Tuning a nanobody against a putative pterin-4-alpha-carbinolamine dehydratase

The starting design is a 113-residue nanobody that rests all three of its binding loops (CDRs) on a largely helical face of its target, a putative pterin-4-alpha-carbinolamine dehydratase from the Terrabacteria group. Every structure here is computed, as is every judgment of whether a mutation strengthens, weakens or preserves binding; nothing is measured.

Target: MSDLSREQCVKPQKGMPPLSGNEVDNLLPLAEGWLVIDSEEVPKLQKTFRFKRYKDALDFVVAVGWAADEQDHHPKITIEYGKVTVEWWTHVINGLHRNDFIMAAKTDEIYRSREDTKPRIS

Starting nanobody: DVQLVESGGGLVQPGGSLRLSCAASESIAGLVPLAWYRQGPGEQRELVAVIGDLGSTYYADSVKGRFTISRDNAKNMVYLLMSNLRPEDTAVYYCNRLFGSPWGQGTQVTVSS

Predicted structure:
């Protein structure tokens, strides 16, 4: 399988259609744990990430933000004590684009890069 | 998992230069942002520089203009070129994904007259 987390976002063109239901279905298995939600009639990718310490959640948000800014593709991020919710979609097409799945995979890689997100080892 | 191993540290006079290397166990192309950190004696580890996959960079104020982070995807390497070194740059330097863990052994840089 290709590793979406290693791909780079591309600038979407105005007027291009969002991904079809079939295209989303083909990509979604590559973004494990992400859900397609329909918010204000716009499909978005959403996932919630858990943290024990609020500072670790802040570090995660900063790392995701840094990656987003470099790729010029930005998410909605909600931080709360113990969790961060991240949503990806593409404004210019009011829906989902391959970029959203790329950024979801990069978000997952950022989360997995921390030892405090792994089971305790004795 | 990508493992990152630091090298290139040593003893250098104030005003001197060193290039640190960070060797990755597999391709770093497309990988999330990479960073150099340092930890001085009795101090907490601090972020020194960040480089993104597309070449975006960040530097701590204390090293701006003196340090340059770079990456070579063909060689799976990240570098930190340190110029005009000062005694306060003495630290163990670590390479990692931005806000990643765990930490490697690091490479010691000592700036002493």

Residues are numbered sequentially along each chain, without an antibody scheme. CDR1 meets the target's Arg6, Lys106, Glu109 and Ile110. CDR2 covers the target's Trp66 and gathers hydrogen bonds around its Glu70. CDR3 stretches from the target's Asp59 to its Glu115, with the binder's Arg97 forming a salt bridge to Glu109. Each candidate carries one binder mutation and is compared with the incumbent, the best design so far.

Binding is evaluated first for tyrosine 58 to lysine, which is predicted to hurt it badly. The tyrosine ring, in CDR2, lies against the target's Trp66, whereas lysine offers a slender, charged chain. No reliable complex emerges, so the contacts cannot identify the cause.

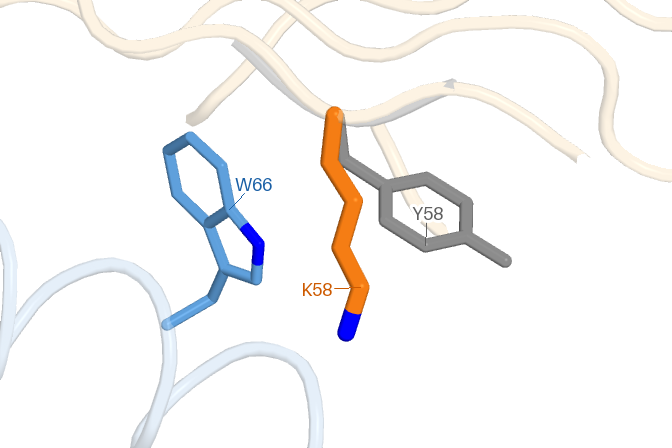
Tyrosine 58 to lysine near target Trp66, overlaid on the incumbent's pose, with the old side chain gray, the new one orange and the target blue. The close-ups each come from a single predicted structure, whose polar contacts are dashed; the text counts only contacts that most of the models share.

For serine 27 to leucine, predicted affinity goes down. This CDR1 residue hydrogen-bonds through its backbone to the target's Arg6, and with leucine the binder's placement becomes uncertain. The bulkier side chain may disturb the loop.

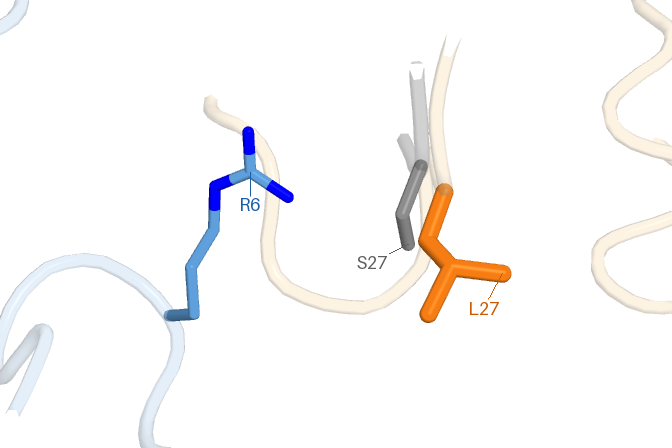
Serine 27 to leucine near target Arg6.

In the threonine 57 to asparagine mutant, modelled binding is preserved. Either side chain only grazes the target's Trp66, so this CDR2 position seems to contribute little.

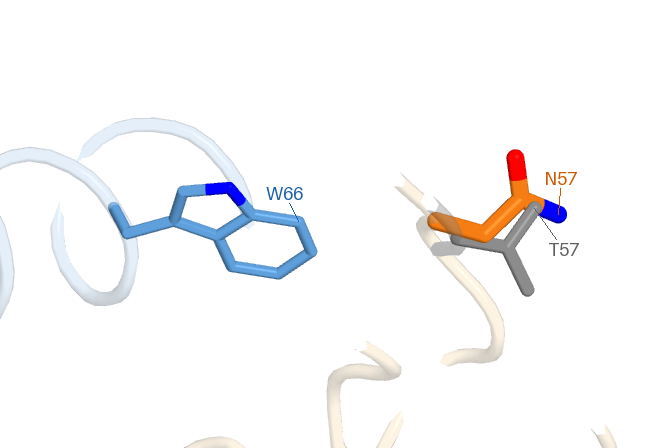
Threonine 57 to asparagine near target Trp66.

According to the prediction, alanine 29 to serine makes the binder no better or worse at holding the target. This CDR1 residue keeps its backbone hydrogen bond to the target's Arg6, which has no evident need of the added hydroxyl.

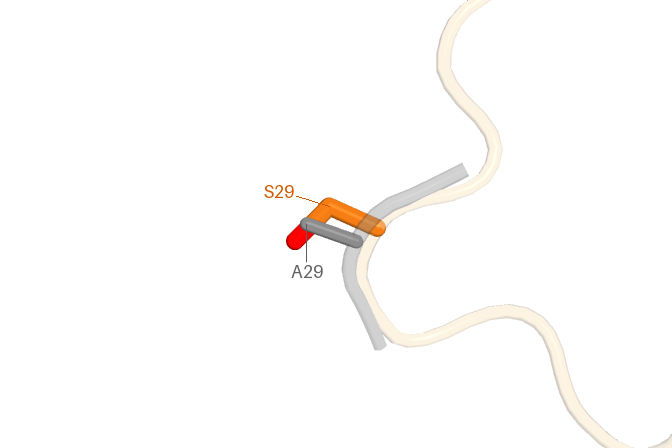
Alanine 29 to serine, with no target residue near enough to draw.

Carrying serine 27 to alanine, the candidate is expected to bind like the incumbent. The backbone bond to the target's Arg6 survives. Set beside the leucine result, this suggests that small size matters more here than the hydroxyl.

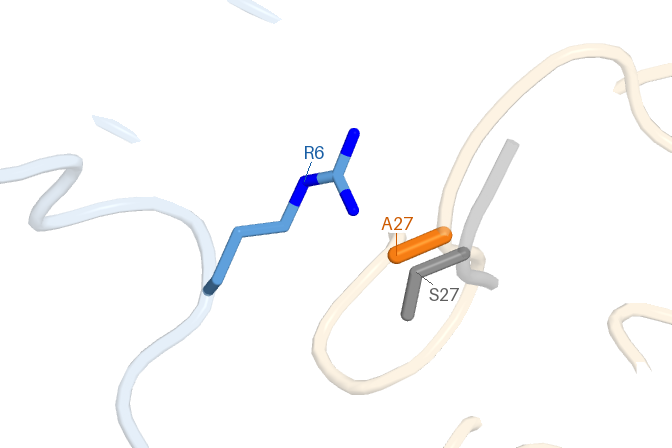
Serine 27 to alanine near target Arg6.

Once serine 56 to aspartate is made, the predicted interaction is severely undermined. In CDR2, Ser56 nestles against the target's Glu70 and hydrogen-bonds to it through both backbone and side chain. Aspartate yields no dependable pose, plausibly because it sets one carboxylate against another.

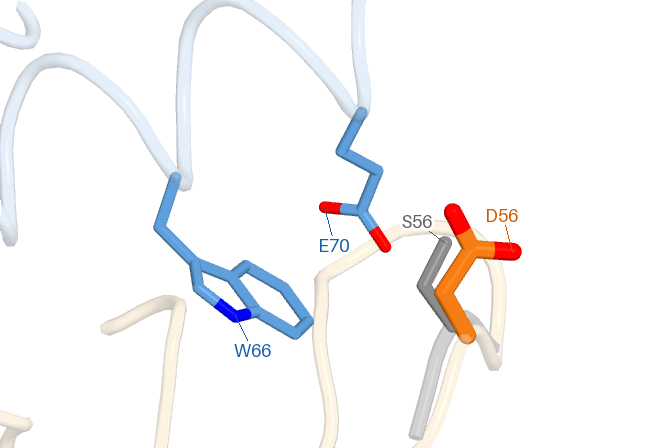
Aspartate replacing serine 56, overlaid on the incumbent's pose near target Trp66 and Glu70.

Aspartate 53 to glutamate neither helps nor hurts computed binding. This CDR2 residue keeps its backbone bond to the target's Glu70. On the target, the longer side chain trades a hydrogen bond with Gln8 for packing, and reaches Gln71 for a hydrogen bond and Lys106 for a salt bridge. Its charge also comes close to Glu70, which may cancel those gains.

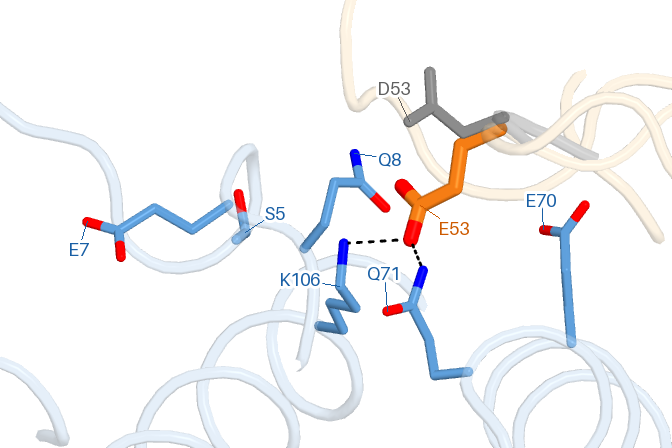
Aspartate 53 to glutamate among target Gln8, Glu70, Gln71 and Lys106.

Predicted affinity falls with phenylalanine 99 to leucine. The CDR3 ring lies across the target's Asp59, Val62 and Ala63, while its backbone bonds to Arg114. The candidate cannot be placed with confidence, and leucine may be too small to cover that patch.

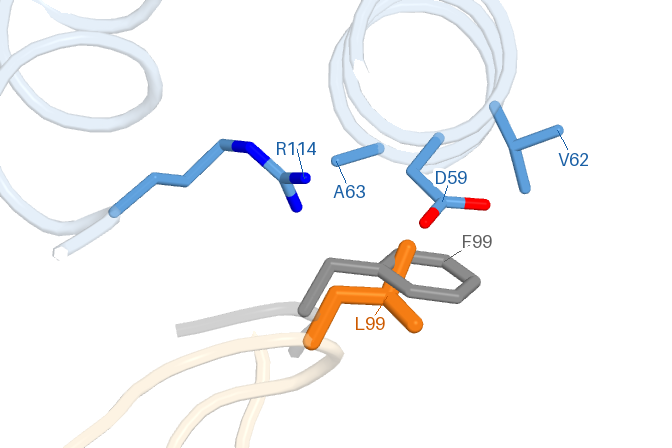
Phenylalanine 99 to leucine near target Asp59, Val62, Ala63 and Arg114.

The valine 50 to threonine mutant shows greatly diminished binding in the model, with no trustworthy pose. Val50, in CDR2, presses against the target's Trp66. Threonine has nearly the same shape but replaces a methyl with a hydroxyl, so the contact probably needs to be nonpolar.

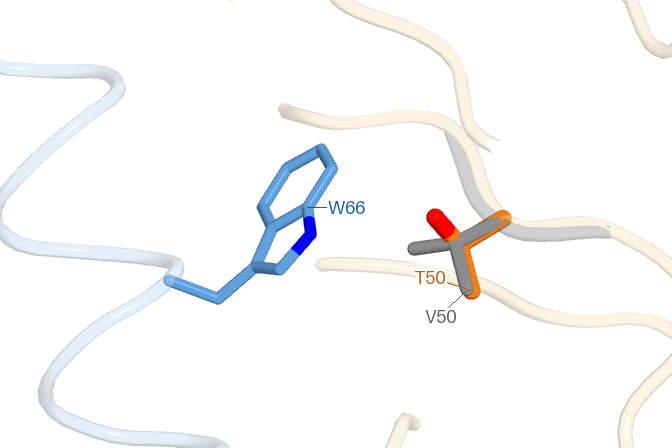
Valine 50 to threonine near target Trp66, overlaid on the incumbent's pose.

The prediction is that aspartate 53 to alanine makes the binder far worse at holding the target. Alanine cannot supply the side-chain hydrogen bond to the target's Gln8, and no convincing complex forms. Since glutamate is tolerated, the position appears to need a polar group with some reach.

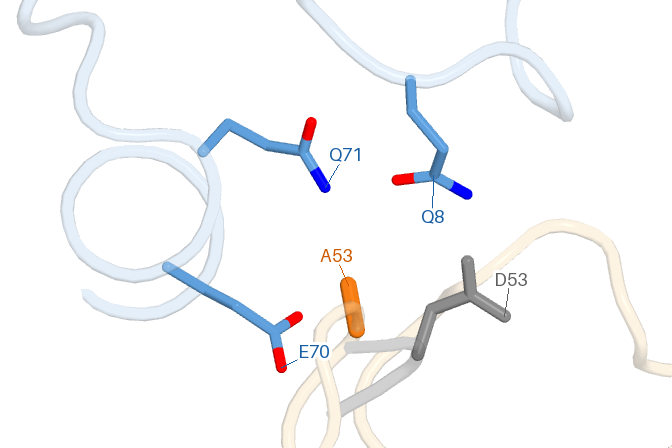
Aspartate 53 to alanine, overlaid on the incumbent's pose near target Gln8, Glu70 and Gln71.

With tyrosine 58 to glutamate, the candidate is expected to bind much worse than the incumbent. The ring against the target's Trp66 is again removed, and again the pose is unresolved. An added negative charge may also be unwelcome on a target helix that already carries acidic residues.

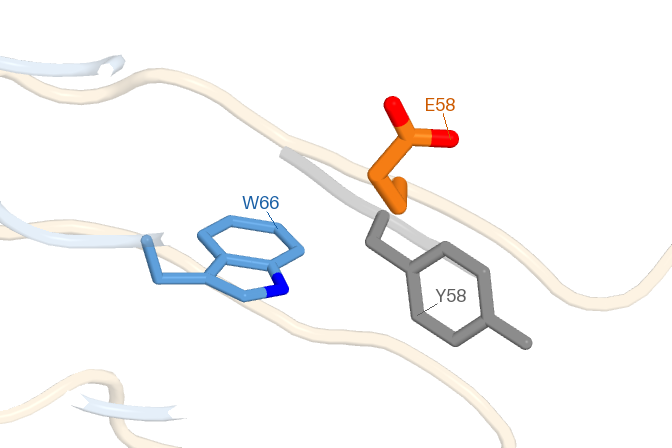
Tyrosine 58 to glutamate near target Trp66.

After leucine 54 to alanine, the modelled interaction is preserved. This CDR2 residue gives up its packing on the target's Gln8, and the binder's Ser56 no longer packs against the target's Glu70. Alanine still touches Glu70 and retains the backbone bond to it, which seems to be enough.

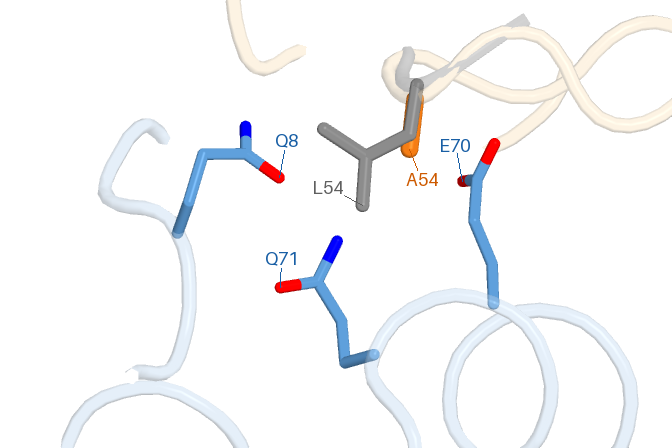
Leucine 54 to alanine near target Gln8, Glu70 and Gln71.

Proline 33 to leucine, when evaluated, helps predicted binding greatly. The CDR1 proline only brushes the target's Trp66 and Ala67, whereas leucine settles against Ala63 and Trp66, probably filling underused nonpolar space. Other contacts shift too: the binder's Val32 gains a backbone bond to target Glu109, its Leu47 meets target Trp66, and its Asp53 forms a salt bridge with target Lys106. The binder's Ser27 and Ala29 lose their backbone bonds to target Arg6, apparently an affordable price. This candidate becomes the incumbent.

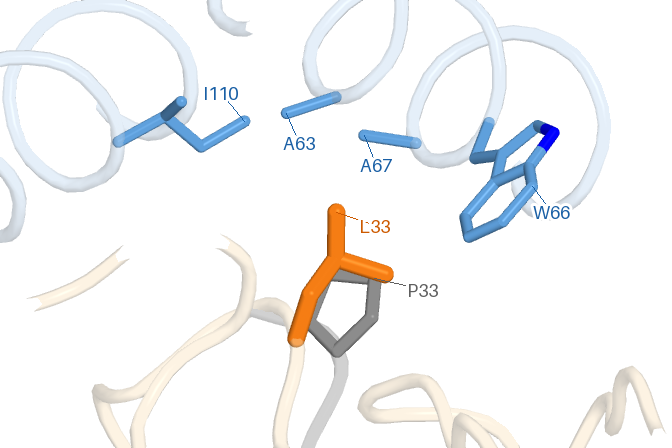
Proline 33 to leucine near target Ala63, Trp66, Ala67 and Ile110.

For tyrosine 58 to lysine, now made alongside Leu33, predicted affinity goes up. Lysine packs on the target's Trp66 as tyrosine did, so the contacts do not explain the gain. The same mutation was very damaging in the starting design; perhaps Leu33 secures the Trp66 patch well enough to make the tyrosine ring dispensable. A mutation's effect depends on its background, and the new incumbent carries both changes.

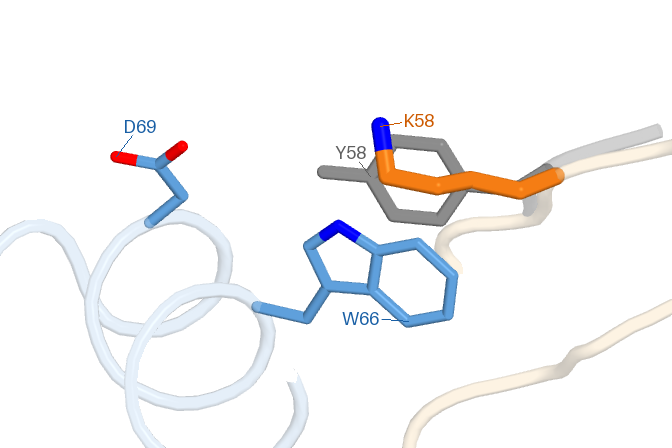
Tyrosine 58 to lysine near target Trp66 and Asp69.

In the leucine 98 to methionine mutant, computed binding is diminished. Leu98, in CDR3, touches the target's Ala63 and Trp66 in the incumbent, but methionine keeps only Trp66. The binder's Phe99 gains packing on target Arg114 without making up the difference. Branched leucine seems to fit better than a flexible, unbranched chain.

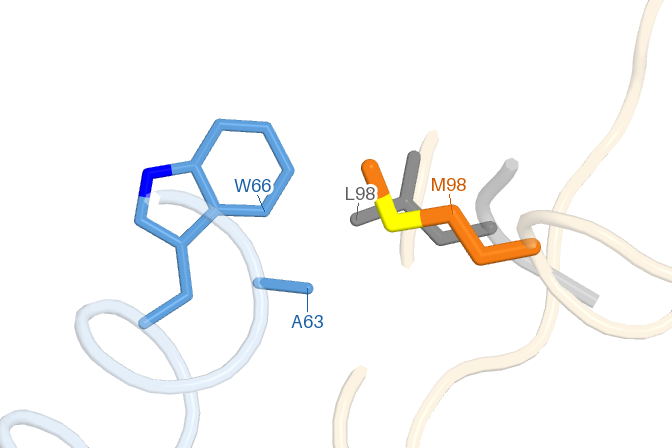
Leucine 98 to methionine near target Ala63 and Trp66.

By the prediction, aspartate 53 to glutamine makes the binder better at holding the target. The salt bridge to target Lys106 becomes a hydrogen bond, a bond to the backbone of target Ser5 appears, and the binder's backbone stays bonded to target Glu70. Glutamine plausibly offers the reach of glutamate and the polarity that alanine lacks, without putting a negative charge near Glu70. It joins Leu33 and Lys58 in the incumbent.

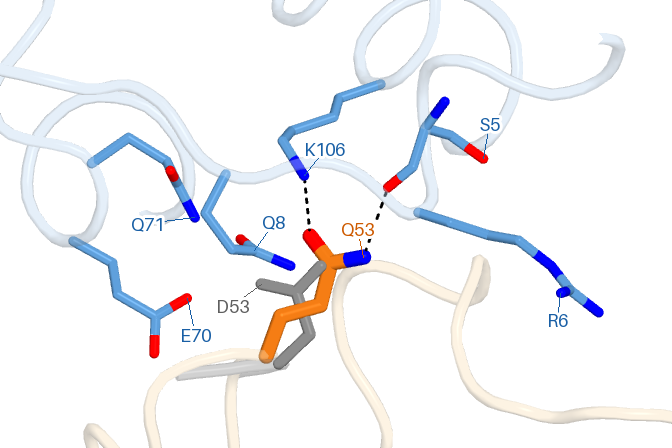
Aspartate 53 to glutamine among target Ser5, Gln8, Glu70 and Lys106.

Carrying serine 56 to asparagine, the candidate is predicted to bind like the incumbent. The side-chain hydrogen bond to the target's Glu70 goes, while the backbone bond and packing stay. Asparagine is about the size of aspartate, which points to charge as the earlier problem, although the backgrounds differ.

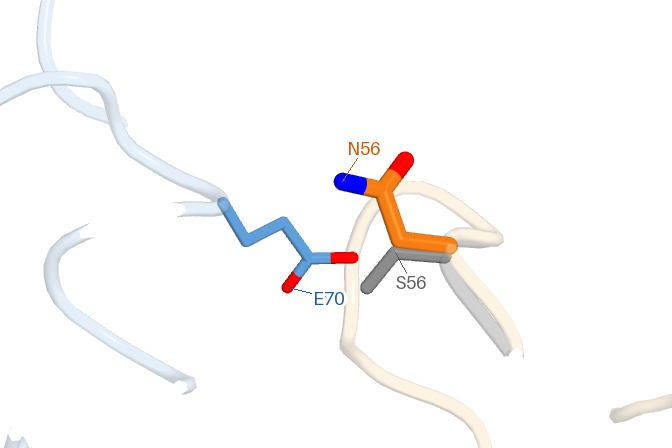
Serine 56 to asparagine near target Glu70.

Once leucine 54 to tyrosine is made, the modelled interaction is sharply weakened. Tyrosine retains leucine's contacts with the target's Gln8 and Glu70, and adds packing on Gln71 and a hydrogen bond to the backbone of Glu7. These contacts do not account for the loss. Since alanine is tolerated, the large ring may be awkward to accommodate.

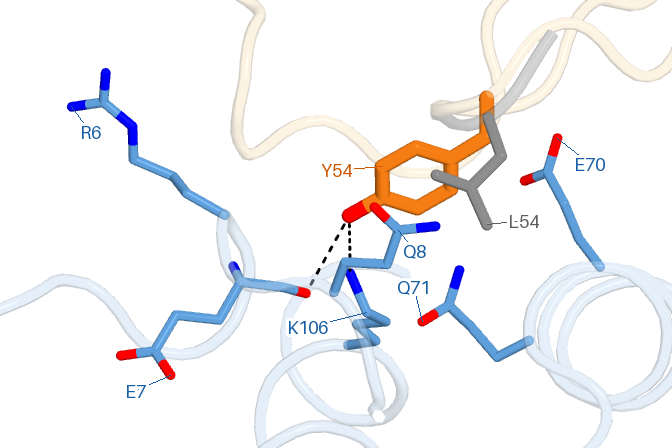
Leucine 54 to tyrosine among target Glu7, Gln8, Glu70 and Gln71.

The best design therefore combines proline 33 to leucine, tyrosine 58 to lysine and aspartate 53 to glutamine. It is predicted to bind far better than the starting nanobody, with a confidently modelled interface.

Final nanobody: DVQLVESGGGLVQPGGSLRLSCAASESIAGLVLLAWYRQGPGEQRELVAVIGQLGSTKYADSVKGRFTISRDNAKNMVYLLMSNLRPEDTAVYYCNRLFGSPWGQGTQVTVSS

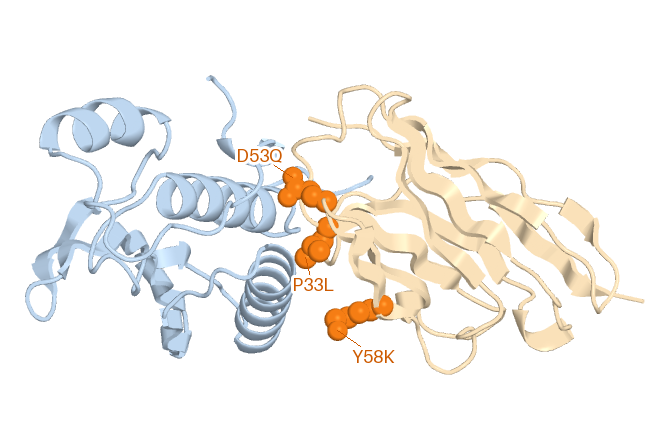
The final complex, with the target pale blue, the binder pale orange and the mutated side chains as orange spheres.

The predictions favor close nonpolar cover for the target's Ala63 and Trp66, supplied by the binder's Leu33, Val50 and Leu98, with aromatic Phe99 alongside. At binder position 58 they favor lysine when Leu33 is present, but tyrosine in the starting design. Around the target's Glu70, they favor backbone hydrogen bonds from binder residues 53 to 56, a long, neutral, polar side chain at 53, a small or aliphatic one at 54, and an uncharged one at 56. The binder's salt bridges from Arg97 to target Glu109 and from Asp1 to target Lys118 persist, though their importance is untested.

On the binder, the predictions argue against a hydroxyl at 50, an acid at 56 or 58, a bulky residue at 27 or an aromatic ring at 54, and against trimming 53 to alanine or replacing Leu98 with methionine or Phe99 with leucine.